Designing a minibinder against a carboxymuconolactone decarboxylase family protein

The target is a carboxymuconolactone decarboxylase family protein from Bryobacterales.

Target sequence: MQDTLPRWLAEFQKKQPEVWRAFEALGQACHESGPLDEKTRRLVKLGIAIALRQEGAVHSAVRNAVNSGITEAELYHAAILSITTIGWPGAYAAMTWIEEALERRGAGDIPEG

Starting binder sequence: SKPFNQKNLNDPELKAFRRRVFYKMMKVIGEELLKEISEKEIDDFVDYMIADWKKNYLPRPSDEDESDYLYQ

All structures and outcomes here are computational predictions, so each effect on binding is computed rather than measured.

Round 1. Problem: The binder's first helix receives R18Y and V21M. R18 makes a backbone hydrogen bond to target Y92, and V21 nestles among target Y92, M95, T96 and E99. How does the pair fare? Solution: It is favored by the calculation and becomes the parent sequence. Y18 keeps the hydrogen bond and lays its ring against target Y92 and T96, while M21 additionally reaches target Y76. The extra buried surface probably helps, though neither mutation can be credited alone.

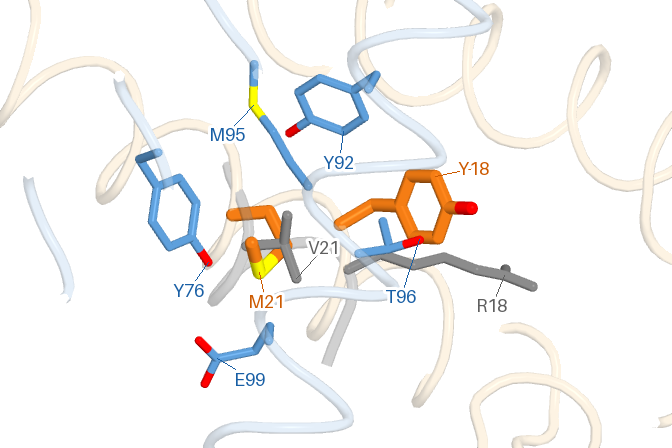
R18Y and V21M beside target Y76, Y92, M95, T96 and E99, with old side chains gray, new ones orange and target residues blue. Dashes in these pictures mark polar contacts in a single prediction; the discussion ignores those that don't recur across predictions.

Round 2. Problem: In the binder's third helix, M49 rests against target W88, P89 and Y92, and D52 against P89. What follows from M49L with D52R? Solution: The pair is strongly disfavored by the calculation. No reliable binding arrangement emerges, so the new contacts are unknown. A branched leucine or a long, positive arginine may fit poorly around target P89.

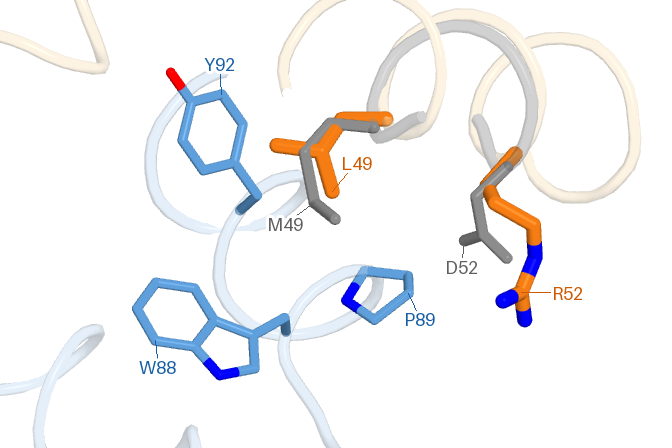
M49L and D52R with target W88, P89 and Y92.

Round 3. Problem: F45V and Y57K replace two rings in the binder's third helix. F45 meets target W88 and Y92, and Y57 meets target R53, A93 and W97. What happens? Solution: The calculation strongly disfavors the change. The binder shifts, and neither new residue holds a steady contact. Valine is probably too short, and lysine offers no flat face while bringing positive charge toward target R53.

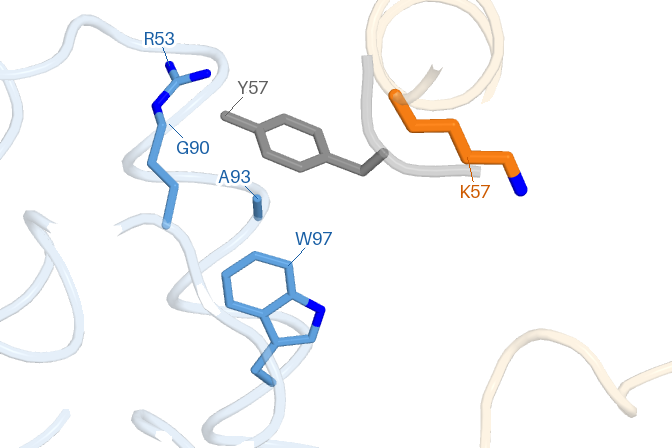
Y57K with target R53, G90, A93 and W97.

Round 4. Problem: Binder Q6, in the opening loop, hydrogen-bonds to target T96 and E100. K24, in the first helix, forms salt bridges with target E72 and E99, and D52 touches target P89. How do Q6Y, K24F and D52P fare? Solution: They are strongly disfavored, and the complex cannot be placed with confidence. Phenylalanine cannot form salt bridges, and proline tends to disrupt helices, but the cause is unresolved.

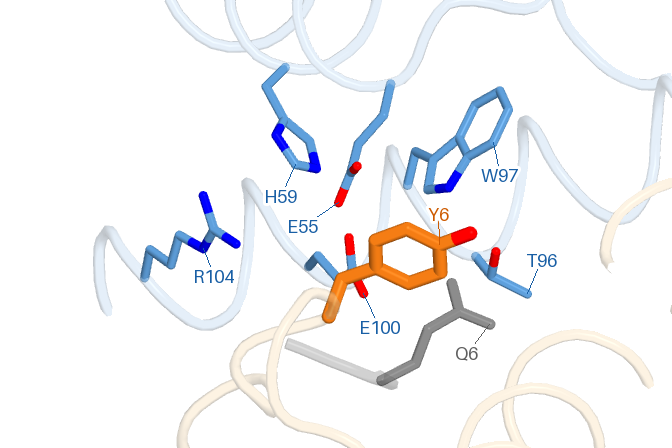
Q6Y, laid onto the parent's pose, with target E55, H59, T96, W97, E100 and R104.

Round 5. Problem: Binder N5, in the opening loop, only grazes target E55, E100 and R104. Y69, in the fourth helix, lies against target L5, L9 and W20. What do N5F and Y69Q do? Solution: The calculation comes out strongly against them. F5 finds target E55 and H59, but Q69 has no stable partner, and binder K7 loses its salt bridge to target E55. A polar amide is probably a poor substitute for a ring on that hydrophobic patch.

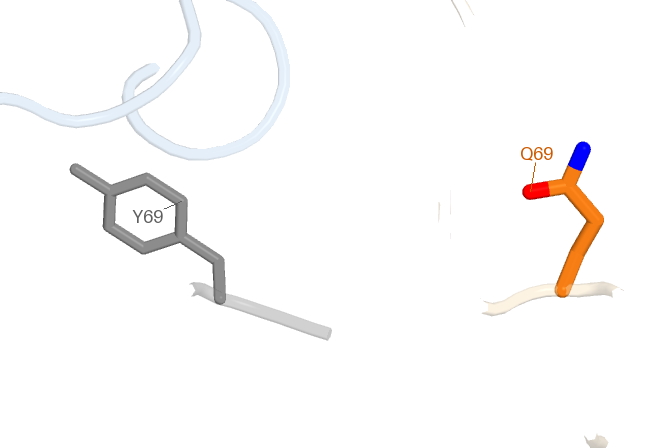
Y69Q, with the old binder laid onto the new pose and no target residue near enough to draw.

Round 6. Problem: Binder F22, in the first helix, makes a backbone hydrogen bond to target Y92. K24 pairs with target E72 and E99, and L70, in the fourth helix, touches target W8 and L9. What comes of F22I, K24L and L70V? Solution: The trio is strongly disfavored and yields no dependable model of the complex. As in round 4, a hydrophobic residue replaces the lysine between two glutamates. That charge may matter, though both rounds carry other mutations.

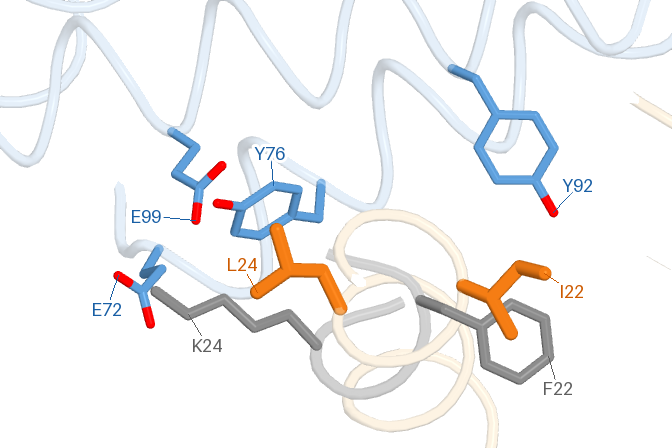
F22I and K24L with target E72, Y76, Y92 and E99.

Round 7. Problem: Binder M21 sits among target Y76, Y92, M95, T96 and E99. Loop residue D63 hydrogen-bonds to the backbone of target G56 near the like-charged E55, and Y69 covers target L5, L9 and W20. How are M21E, D63S and Y69F received? Solution: They are strongly disfavored by the calculation, which settles on no trustworthy pose. M21E is a plausible suspect, since it would put an acid in a largely nonpolar pocket beside target E99.

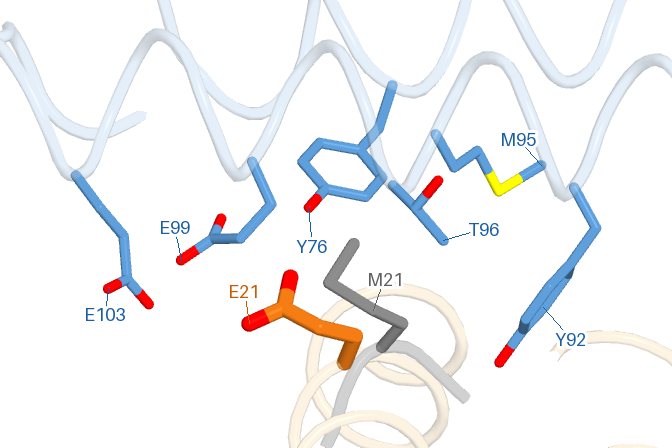
M21E, laid onto the parent's pose, with target Y76, Y92, M95, T96, E99 and E103.

Round 8. Problem: M49L returns, now with D65Y in the binder's fourth helix. M49 spans target W88, P89 and Y92, while D65 has no regular partner. What is the result? Solution: The calculation disfavors the pair. Y65 reaches target P6 and binder Y48 meets target P89, but L49 retains only Y92. Methionine's longer, flexible chain seems better suited to this patch, which also fits round 2.

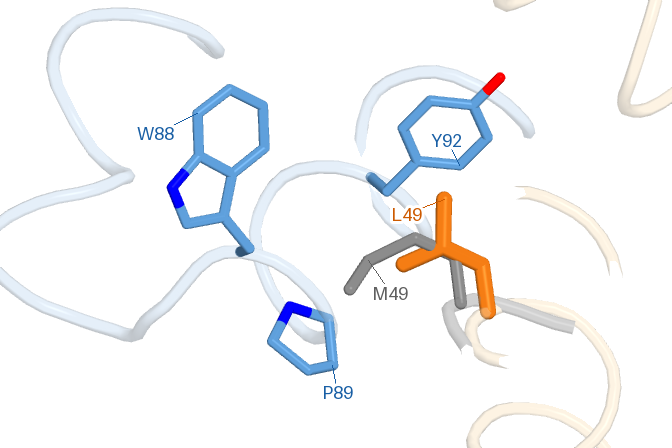
M49L with target W88, P89 and Y92.

Round 9. Problem: Binder F4, in the opening loop, leans on target E100 and E103 and makes a backbone hydrogen bond to target R104. M25, in the first helix, contacts target I80, W88, Y92 and M95. What about F4K with M25I? Solution: This variant is strongly disfavored. K4 keeps only the backbone bond and forms no salt bridge with the glutamates, while I25 loses target I80 and W88. Both substitutions appear to give up useful packing.

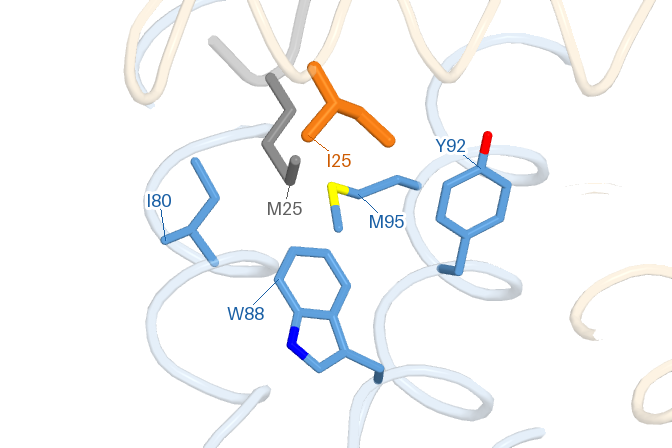
M25I with target I80, W88, Y92 and M95.

Round 10. Problem: Binder M21 occupies the pocket by target Y76, Y92 and M95. I29, in the same helix, touches target I80, and Y48, in the third, just brushes target P89. How do M21V, I29M and Y48E fare? Solution: They are strongly favored by the calculation and form the new parent sequence. V21 gives up target Y76, M29 still meets I80, and E48 makes no lasting contact. Nearby, binder F17, K24 and V28 gain target E100, E72 and A73, respectively. The first helix may seat better, but the contacts do not readily explain so large a gain.

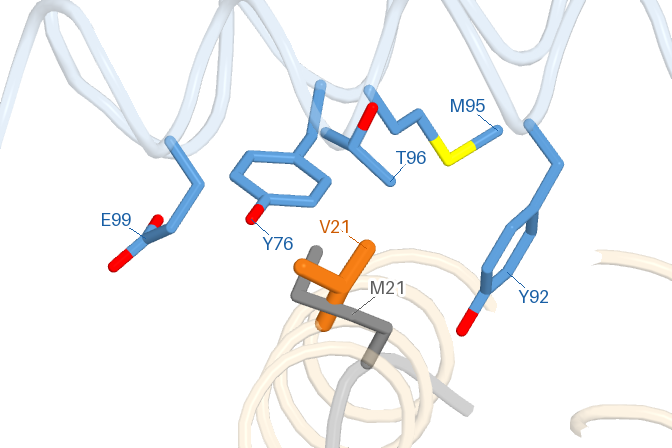
M21V with target Y76, Y92, M95, T96 and E99.

Round 11. Problem: Binder N5 skims target E55, E100 and R104, while Y18 lies against target Y92 and T96. What do N5S and Y18F change? Solution: The calculation is essentially indifferent, and the parent sequence stays. S5 remains peripheral, and F18 keeps the tyrosine's packing and its backbone hydrogen bond to target Y92. The hydroxyl at position 18 therefore seems dispensable.

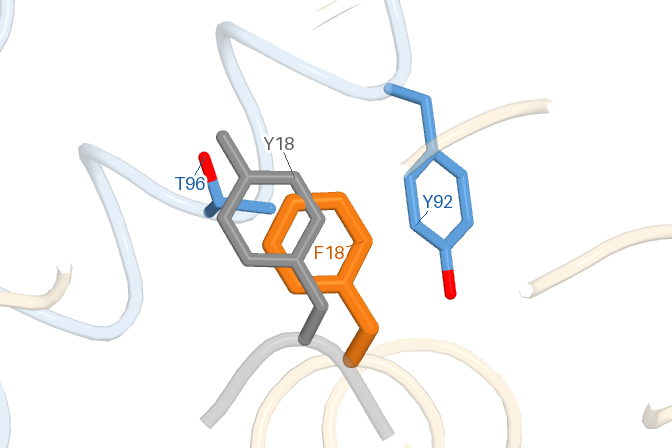
Y18F with target Y92 and T96.

Round 12. Problem: Binder F22 bonds through its backbone to target Y92. In the fourth helix, E66 grazes target W8 and L70 rests on it. What follows from F22I, E66K and L70M? Solution: The set is strongly disfavored. I22 touches target Y92 but loses the hydrogen bond, K66 meets target P6, and M70 keeps W8. Binder P3 and F4 also lose packing with target R104, E100 and E103. F22I is shared with round 6, so isoleucine may disturb the first helix, though it is never tested alone.

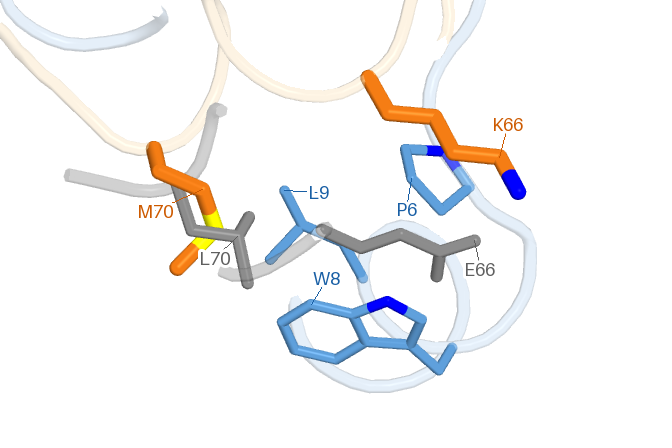
E66K and L70M with target P6, W8 and L9, the old binder laid onto the new pose.

Round 13. Problem: Binder N5 lies at the fringe of target E55, E100 and R104, and neither loop residue P59 nor D65 steadily touches the target. How do N5S, P59G and D65E fare? Solution: The calculation favors them, and all three enter the parent sequence. S5 and G59 make little or no contact, but E65 reaches target P6. Binder D63 and E64 gain hydrogen bonds to the target's G56 backbone and H59, respectively. A more flexible loop and a longer side chain may together help the fourth helix settle.

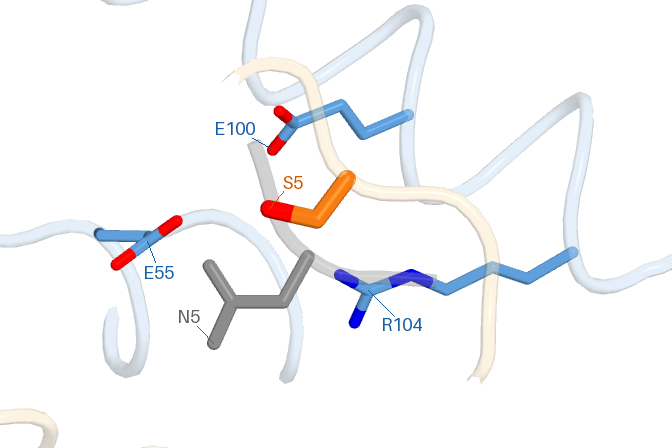
N5S with target E55, E100 and R104.

Round 14. Problem: Binder S5 is marginal to the interface, whereas M25 fits among target I80, W88, Y92 and M95. What is the effect of S5Q with M25W? Solution: The pair is disfavored by the calculation. Q5 stays marginal and W25 keeps methionine's partners, but binder M29 loses target I80 and binder F45 loses target W88. Tryptophan probably crowds its neighbors. Together with round 9, this suggests that the site prefers a long, slender side chain.

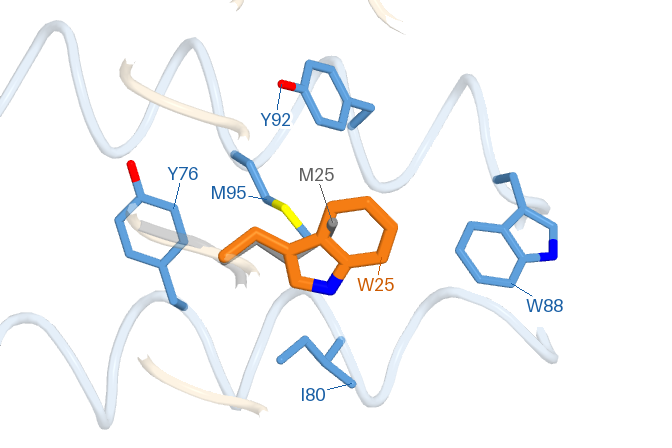
M25W with target Y76, I80, W88, Y92 and M95.

Round 15. Problem: Binder F17, in the first helix, covers target T96 and E99, and D52 touches target P89. E64, in the fourth helix, hydrogen-bonds to target H59 and forms salt bridges with target R63 and R104. What comes of F17Q, D52E and E64D? Solution: The calculation strongly disfavors them. Q17 hydrogen-bonds to target T96, E99 and E100, and E52 keeps P89, but D64 loses all its steady contacts. Aspartate is probably too short to reach them, and new polar bonds may not repay the loss of a ring.

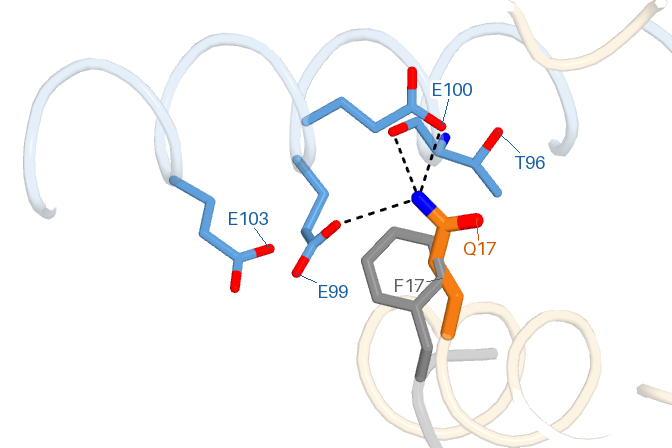
F17Q with target T96, E99, E100 and E103.

Round 16. Problem: Binder Q6 hydrogen-bonds to target T96 and E100, D63 to the backbone of target G56, and E65 touches target P6. How do Q6E, D63F and E65M fare? Solution: They are disfavored. E6 keeps its bond to T96 but sets a negative charge beside target E100. F63 and M65 find no steady partners, and binder E64 loses target H59 and R63. Repulsion and a loosened polar network probably both contribute.

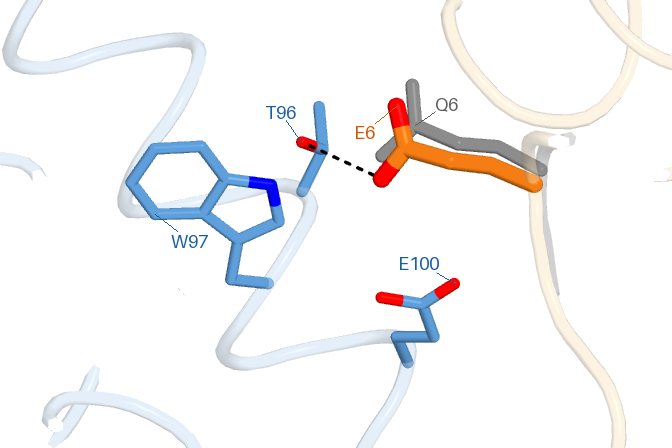
Q6E with target T96, W97 and E100.

Round 17. Problem: Binder V21 now contacts target Y76, Y92, M95, T96 and E99, and M29 touches target I80. What happens with V21Y and M29Y? Solution: The pair is strongly disfavored by the calculation. Y29 keeps I80 and gains target Y76 and a hydrogen bond to the backbone of target A73. However, Y21 loses T96, binder K24 loses packing with target E72 and Y76, and binder M25 loses I80. The two rings probably prop the helix away from the surface.

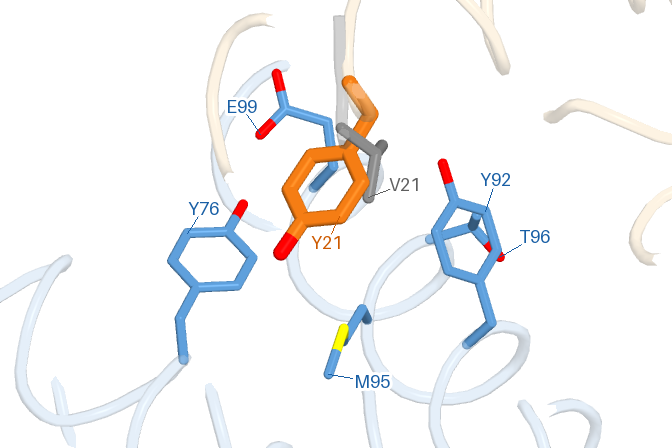
V21Y with target Y76, Y92, M95, T96 and E99.

The best design is the parent sequence from round 13, which carries N5S, R18Y, I29M, Y48E, P59G and D65E, with valine restored at position 21. The calculation strongly favors it over the start and models its interface with confidence.

Final binder sequence: SKPFSQKNLNDPELKAFYRRVFYKMMKVMGEELLKEISEKEIDDFVDEMIADWKKNYLGRPSDEEESDYLYQ

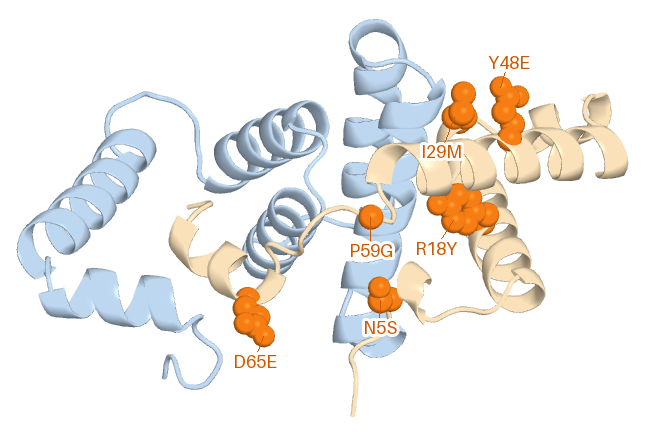
The final complex, with the target pale blue, the binder pale orange and side chains that differ from the start as orange spheres.

What does this target want from a binder? Because mutations come in groups, the lessons for single positions are inferences. The predictions favor a snug hydrophobic face against target Y76, I80, W88, Y92 and M95: a modest nonpolar residue at binder position 21, methionines at 25, 29 and 49, and tyrosine or phenylalanine at 18. They favor keeping the binder's rings at 4, 17, 22, 45 and 57, along with Y69 and L70 against the target's L9 and W20.

Around that core, they favor matched polar groups: binder K24 between target E72 and E99, Q6 beside target T96 and E100, D63 at the backbone of target G56, and a full-length glutamate at 64 for target H59, R63 and R104. They disfavor designs with bulky rings at binder positions 21 and 25, shorter branched replacements at 25, 45 and 49, acids at 6 or 21 near the target's glutamates, or hydrophobic residues in place of K24.